Scientist: The target is a YCII-related domain-containing protein from Sordariomycetes, possibly one domain of a longer protein. The binder is a 64-residue minibinder built around two helices.
Target sequence: MPGQNDFLVQIPDQENALQKRMANIGAHLAHNKPLLEQGTLILSGPTLTRHPDTPAEGLSITGSVLILRTGTEEEVRRMLAKDPLAKVGVWNMDRVTVTPYRCGLWRPY
Starting binder sequence: SKKEREAKEIISAIQDLQAFIASLLKEGEEKGGKPSPISQRFIQEALNYITIAIKALIRVLNSN

In silico complex, binder last:
């Protein structure tokens, strides 16, 4: 049980990152699947400027939100740095916020 | 050309997502069933990104 703390992570994308995000999203998904299976990743998804009015409009992605379950903020930041979106410069790693969090009510997989 | 390079990058991203989906479907088949609930969520997310990528490709191909 050591190091089982939740952290709410908010990461804005770099400016004009959408094409690079699209080019690397497959790698990002493949990287995160085992983390979700292991229970380290609790939740992940993109942030938007707004919800689309129609499905065909697509998504106006501005960054990511994650909830990670690990031991310390330093471990969180090391995990984020290994993500393909961090490695290729989609995420603005200078503007990551990491907030101690407690998942009180949620629906697990 | 720039247009051709951008289109190839988008097509490659779609192909990567399709291969990812196929691998998850194959894992389910090899176990005699459907993908796990987690794999089903990843398949849906990959499909959502394919839709976004197709829209981006259409914009590139319609540009001058």
């Amino acid at each position: 049980m050591p190091g089982q703390n939740d952290f709410l992570v908010q990461i804005p994308d770099q400016e004009n990152a959408l094409q690079k995000r699209m080019a690397n999203i497959g790698a990002h998904l493949a990287h995160n699947k085992p983390l979700l299976e292991q229970g380290t990743l609790i939740l992940s998804g993109p942030t938007l400027t707004r919800h689309p009015d129609t499905p065909a409009e697509g998504l106006s992605i501005t960054g990511s939100v994650l909830i990670l379950r690990t031991g310390t903020e330093e471990e969180v930041r090391r995990m984020l740095a290994k993500d393909p979106l961090a490695k290729v410069g989609v995420w603005n790693m200078d503007r990551v916020t990491v907030t101690p969090y407690r998942c009180g009510l949620w629906r697990p997989y | 050309s720039k247009k051709e390079r951008e289109a190839k990058e988008i097509i490659s991203a779609i192909q990567d997502l399709q291969a990812f989906i196929a691998s998850l479907l194959k894992e389910g088949e090899e176990k005699g069933g459907k993908p796990s609930p987690i794999s089903q969520r990843f398949i849906q997310e990959a499909l959502n990104y394919i839709t976004i990528a197709i829209k981006a490709l259409i914009r590139v191909l319609n540009s001058n």
Which part of the target does the binder cover, and how far can we trust the picture?

Colleague: Mostly a helical face of the target running from Met22 to Glu37, with Pro46, the stretch from Pro55 to Glu57, Leu59 and Tyr109 at its edges. Much of that face is greasy, with Lys33 adding a positive charge. On the binder's first helix, Leu17 sits against the target's Ile25, Phe20 against Leu29 and Ala30, and Leu24 against Lys33. On its second helix, Phe42 covers Leu29, Asn32, Lys33 and Leu36, while Tyr49 covers Met22 and Ile25. As for trust, the structures and effects we discuss are all computed by a structural model; they are likely, but nobody has verified them by measurement.

Scientist: Take the mutant with Ile38Val, Glu45Asp and Ala46Gly, all on the binder's second helix. What happens?

Colleague: It is predicted to weaken binding by a large margin, so the starting design remains the running best. Val38 still rests on the target's Leu36 and Glu37, as Ile38 did. Asp45 loses the light touch Glu45 had on Leu29 and Pro46, and Gly46 keeps only a slight brush with Leu29. One possible reason is that glycine makes the helix more flexible, but the three mutations come together and none can be blamed alone.

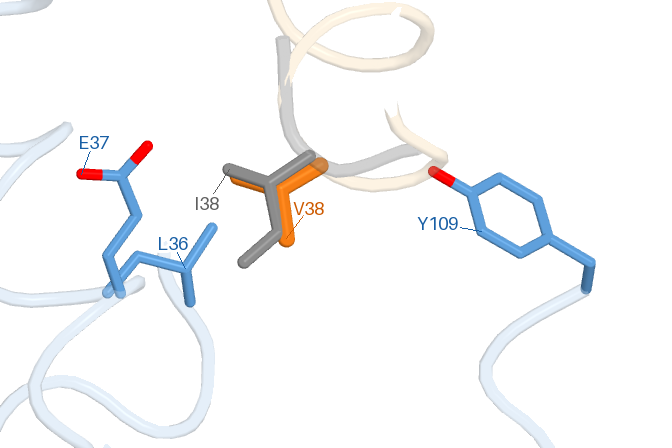
Ile38Val in close-up, with the old side chain in gray, the new one in orange and the target's Leu36, Glu37 and Tyr109 in blue. Each close-up shows one of several predicted models, with close polar atoms joined by dashes; the discussion ignores those that don't recur across predictions.

Scientist: Next, Ser39Lys with Ala53Gly. Ser39 lies near the target's Lys33, and Ala53 near its Met22.

Colleague: A plain predicted loss, and the running best is unchanged. Lys39 now lies against Lys33, where the serine made only slight contact. Gly53 stays at the fringe of Met22, much like the alanine, and Tyr49 picks up a hydrogen bond to the target's Arg21. Putting two positive charges side by side probably doesn't help, though the pair doesn't show how much each mutation costs.

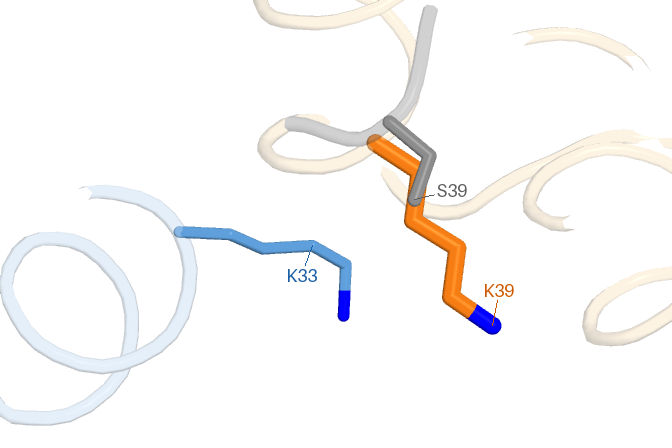
Ser39Lys in close-up, with the target's Lys33.

Scientist: What about two aromatics, Leu24Phe and Arg41Tyr? Leu24 covers Lys33, and Arg41 lies against Tyr109.

Colleague: This mutant is predicted to be very harmful, and it is not carried forward. The model can't place it on the target with any confidence, so there are no new contacts to read. The old ones don't explain the loss either, and the two mutations can't be separated.

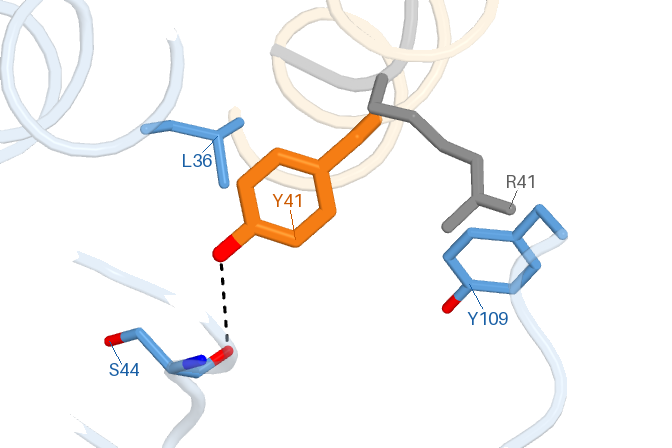
Arg41Tyr in close-up, with the target's Leu36, Ser44 and Tyr109.

Scientist: Then Lys55Tyr alone, near the end of the second helix. The lysine's side chain hydrogen-bonds to the backbone of the target's Glu57 and lies along that residue.

Colleague: Binding is predicted to weaken greatly, so Lys55 stays. Here the mutation stands alone, so the loss belongs to it. The reason is less clear: the model gives no dependable placement for the tyrosine mutant, and we can't see what replaces the lysine's contacts.

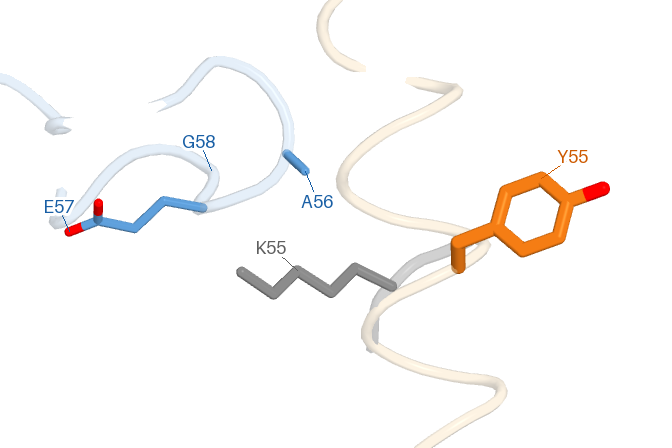
Lys55Tyr in close-up, the variant laid onto the earlier design's pose, with the target's Ala56, Glu57 and Gly58.

Scientist: And Leu24Gln, which puts a polar side chain over Lys33?

Colleague: It is predicted to be harmless, with no real change either way, and the running best keeps Leu24. Gln24 still lies against Lys33 and adds a hydrogen bond to it. Ile38 also reaches Lys33, and Ser39 hydrogen-bonds to it. Probably the polar contact gained offsets the greasy surface given up.

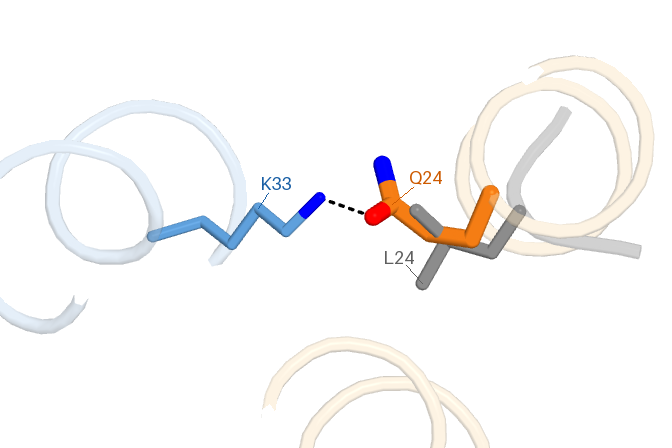
Leu24Gln in close-up, with the target's Lys33.

Scientist: Now Glu9Pro with Arg41Leu. Glu9 hydrogen-bonds to the target's Gln19, and Arg41 covers Tyr109.

Colleague: Together they are predicted to strengthen binding, a plain gain, and both mutations enter the running best. The contacts don't say why. Pro9 merely grazes Gln19 and loses the hydrogen bond, while Leu41 leaves Tyr109 for a slight touch on Leu36. On paper that is less contact, so the source of the gain stays open, as does each mutation's share.

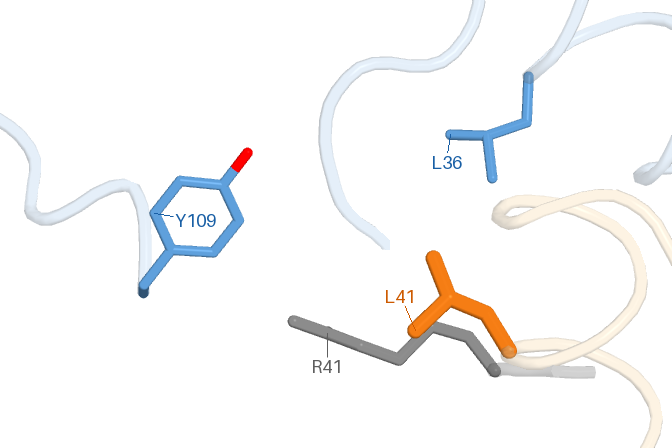
Arg41Leu in close-up, with the target's Leu36 and Tyr109.

Scientist: On that background, what does Asn48Arg do? Asn48 is on the second helix but has no lasting contact with the target.

Colleague: No predicted change, and the running best keeps Asn48. Arg48 makes no lasting contact either. With neither side chain engaging the target, a neutral result is what one would expect.

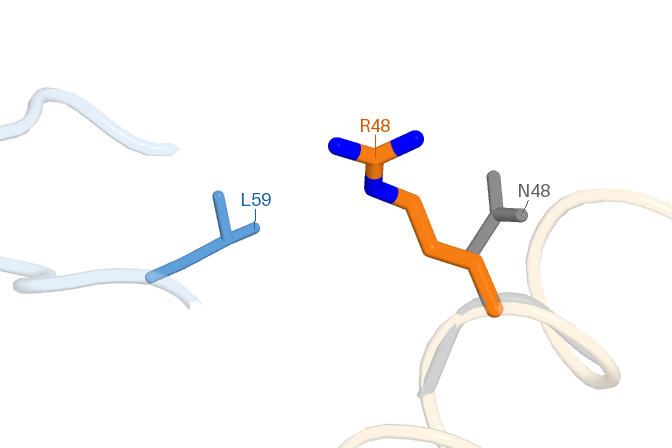
Asn48Arg in close-up, with the target's Leu59.

Scientist: Back to position 55, with Lys55Phe. In the running best, the lysine's side chain hydrogen-bonds to the backbone of the target's Pro55 and lies on its Ala56.

Colleague: This one is predicted to be helpful, a plain gain, and Phe55 is carried forward. The ring gives up the hydrogen bond but covers both Pro55 and Ala56, and Leu17 gains contact with Gly26. Phenylalanine is greasy throughout, which probably suits those two nonpolar neighbors. Tyrosine differs from it only by a polar hydroxyl, so that group may be what the site tolerates poorly, although Lys55Tyr was judged on an earlier background.

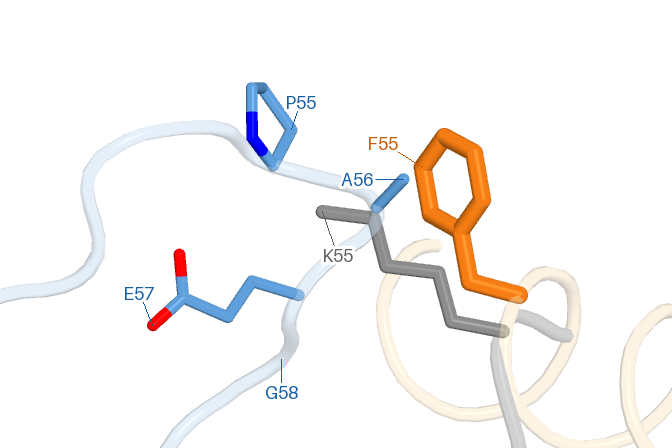
Lys55Phe in close-up, with the target's Pro55, Ala56, Glu57 and Gly58.

Scientist: Then Ser39Tyr, Leu41Val and Arg59Tyr. Arg59's side chain hydrogen-bonds to the backbone of the target's Ala56, while Ser39 and Leu41 make little contact.

Colleague: A large predicted loss, and none of the three is kept. The model is unsure where this mutant sits, so its contacts can't be read. Arg59's hydrogen bond may be missed, but with three mutations at once that remains a guess.

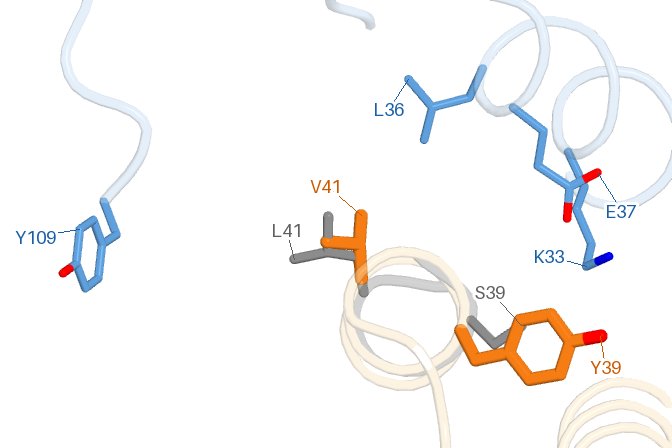
Ser39Tyr and Leu41Val in close-up, with the target's Lys33, Leu36, Glu37 and Tyr109.

Scientist: How about Tyr49Leu with Ala53Trp, a smaller side chain and a much larger one, both near Met22?

Colleague: The pair is predicted to weaken binding, a plain loss, and the running best stands. Leu49 holds on to Ile25 but lets go of Met22. Trp53 covers Met22 instead, and Ala13 joins it there. Meanwhile Leu17 loses Gly26 and Ile52 loses Met22. The bulky tryptophan may crowd its neighbors, though the leucine could be just as responsible.

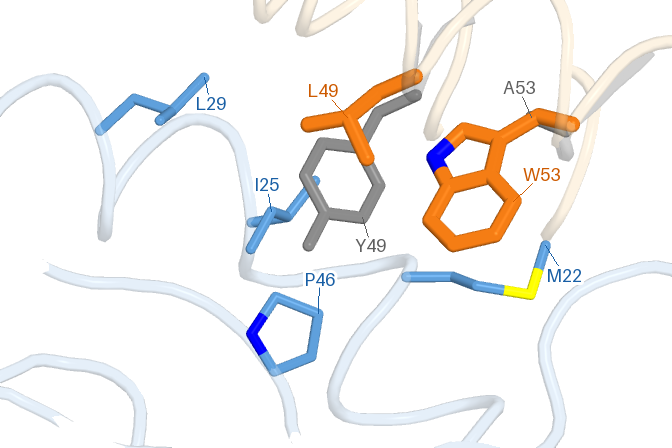
Tyr49Leu and Ala53Trp in close-up, with the target's Met22, Ile25, Leu29 and Pro46.

Scientist: Next, Glu27Tyr, Phe42Asp and Phe55Tyr. Glu27 forms a salt bridge with Lys33, and Phe42 covers Leu29, Asn32, Lys33 and Leu36.

Colleague: This mutant is predicted to be very harmful, so all three original residues remain. The binder settles in a different pose. Tyr27 and Asp42 have no lasting contact with the target, so the salt bridge and the broad cover from Phe42 are both gone. Tyr55 ends up elsewhere, hydrogen-bonded to Arg21 and resting on Met22, Ile25, Pro46, Leu59 and Ile61. A charged aspartate is probably a poor replacement for a ring on greasy surface, but the trio doesn't isolate it.

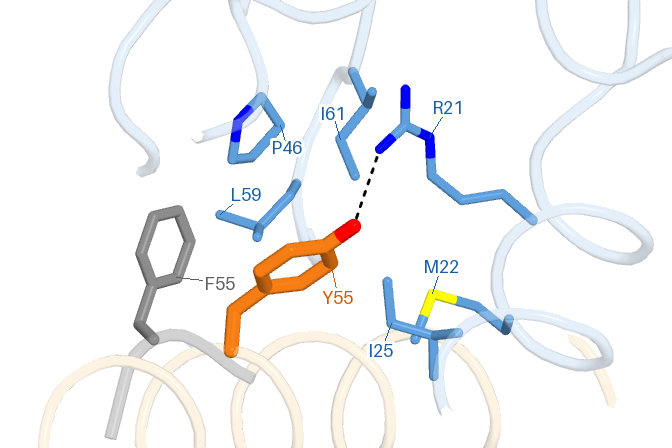
Phe55Tyr in close-up, the old binder laid onto the new pose, with the target's Arg21, Met22, Ile25, Pro46, Leu59 and Ile61.

Scientist: And Phe42Asn, Tyr49Glu and Ala53Thr, three more polar side chains on the second helix?

Colleague: Again a large predicted loss, with nothing carried forward. No trustworthy placement emerges, so the new contacts are unknown. What is at stake is clear: Phe42's broad cover and Tyr49's hold on Met22 and Ile25. Swapping two aromatics for polar or charged groups likely costs greasy contact, though the share of each mutation is unknown.

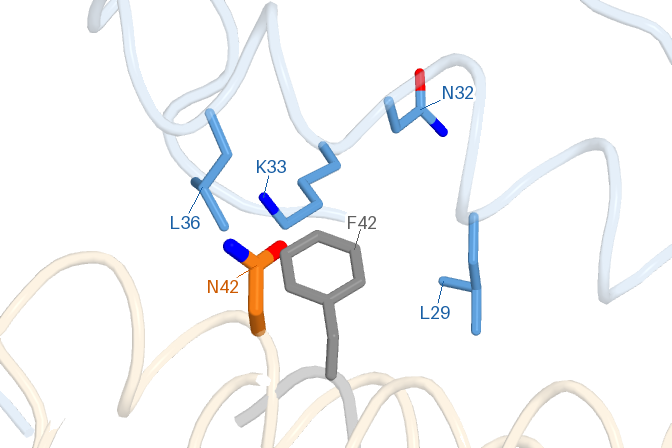
Phe42Asn in close-up, with the target's Leu29, Asn32, Lys33 and Leu36.

Scientist: Gln18Glu, then, on the first helix. It adds a negative charge where the glutamine has no lasting contact.

Colleague: It is predicted to be neutral, and Gln18 stays in the running best. Glu18 doesn't engage the target either, so the added charge probably has little nearby to act on.

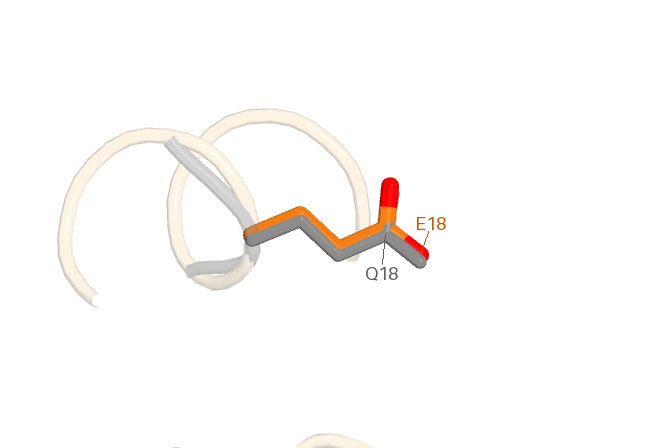
Gln18Glu in close-up, with no target residue near enough to be drawn.

Scientist: What about Leu17Phe? Leu17 sits on Ile25 and Gly26.

Colleague: Binding is predicted to weaken sharply, and Leu17 is retained. Phe17 touches the same two residues, so the difference shows up around it: Glu27 loses its salt bridge with Lys33, and Ile52 loses Met22. Ser39 does gain a hydrogen bond to Lys33. The larger ring may be too big for this spot, and since the mutation is alone, the loss is its own.

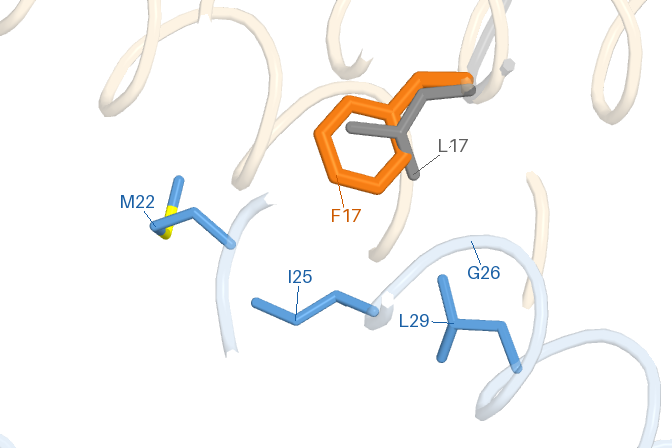
Leu17Phe in close-up, with the target's Met22, Ile25, Gly26 and Leu29.

Scientist: Glu45Phe puts a ring where the glutamate only grazes Leu29. What does that do?

Colleague: It is predicted to be very harmful, and Glu45 stays, even though contact increases. Phe45 covers Leu29 and Pro46, Pro9 settles on Gln19, and Tyr49 reaches Ile61 and hydrogen-bonds to Arg21. The one listed loss is Leu17's contact with Gly26. That hardly accounts for so large an effect, so the cause stays open. More greasy contact is evidently not enough by itself.

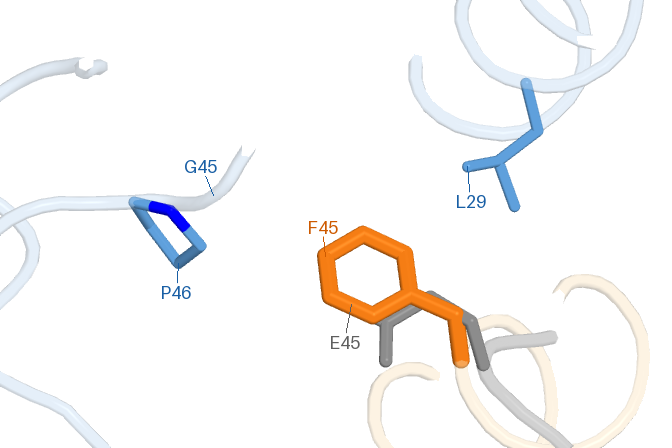
Glu45Phe in close-up, with the target's Leu29, Gly45 and Pro46.

Scientist: Now Lys34Glu, Ala53Leu and Ala56Met. Lys34 is in the loop between the helices and, like Ala56, has no lasting contact; Ala53 lies at the edge of Met22.

Colleague: Together they are predicted to strengthen binding, a plain gain, and all three join the running best. Leu53 and Met56 both settle on Met22, while Glu34 stays clear of the target. Extra greasy cover over Met22 is a likely reason, but this mutant alone can't divide the credit.

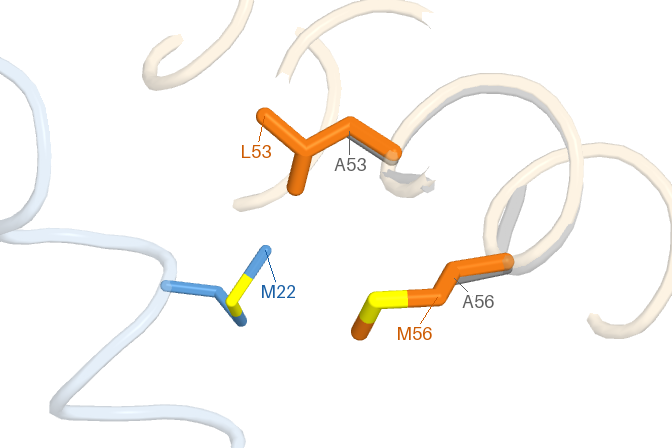
Ala53Leu and Ala56Met in close-up, with the target's Met22.

Scientist: Does Met56Ala, which returns that position to alanine, tell us more?

Colleague: Yes: it is predicted to be harmless, with binding about the same, and the running best keeps Met56. Ala56 loses the contact with Met22, Leu41 loses Tyr109, and Ile52 loses Met22. So Met56 seems to add little here, perhaps because Leu53 already covers Met22. The preceding gain more likely rests on Leu53, Glu34 or both, which remain unseparated.

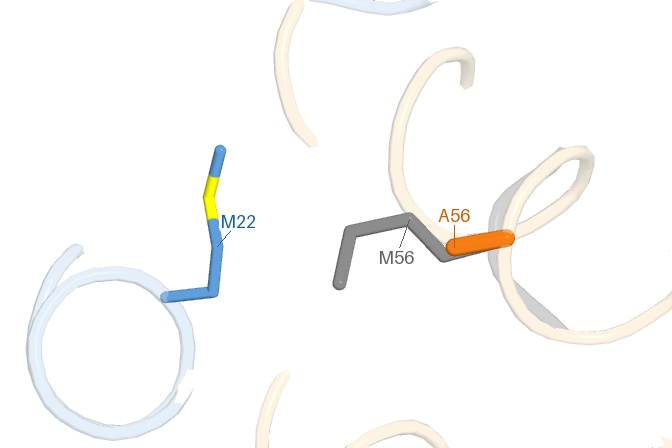
Met56Ala in close-up, with the target's Met22.

Scientist: Where does the design end up?

Colleague: The overall best carries Glu9Pro, Lys34Glu, Arg41Leu, Ala53Leu, Lys55Phe and Ala56Met, and it is predicted to bind far more strongly than the start. The model is confident of its pose, but whether it really binds is unknown.
Final binder sequence: SKKEREAKPIISAIQDLQAFIASLLKEGEEKGGEPSPISQLFIQEALNYITILIFMLIRVLNSN

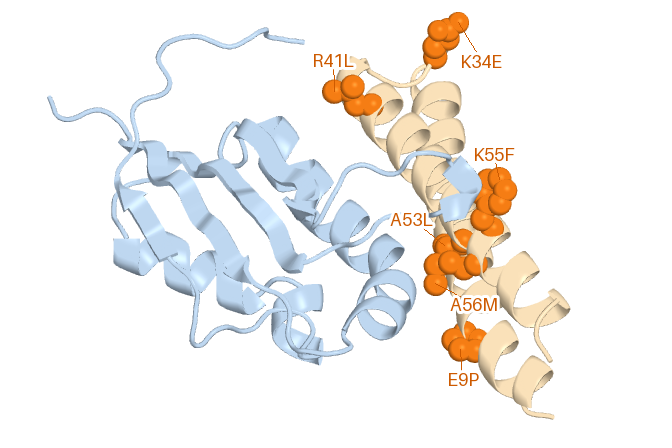
The whole final complex, with the target in pale blue, the binder in pale orange and the side chains that differ from the start as orange spheres.

Scientist: So what does this target want from a binder?

Colleague: The predictions favor a greasy core of well-sized side chains. Position 17 should stay leucine, against Ile25 and Gly26, because phenylalanine there is costly by itself. Position 42 appears to need its phenylalanine over Leu29 and Leu36, and position 49 its tyrosine over Met22 and Ile25; their replacements fail only in combinations, so that is less certain. Near Met22, leucine at 53 looks promising, whereas glycine, tryptophan and threonine all appear in losing mutants.

At position 55, phenylalanine against Pro55 and Ala56 is favored over lysine, while tyrosine is best avoided. Around Lys33, Glu27's salt bridge looks worth keeping, and a second lysine at 39 looks unwise. Position 24 accepts leucine or glutamine. Position 45 should stay glutamate, since phenylalanine is harmful there despite its added contact. Leucine at 41 comes with a gain, but only alongside Pro9. Positions 18 and 48 tolerate the changes tried, and 56 takes methionine or alanine. Overall, the predictions favor fit and matching chemistry over simply adding bulk.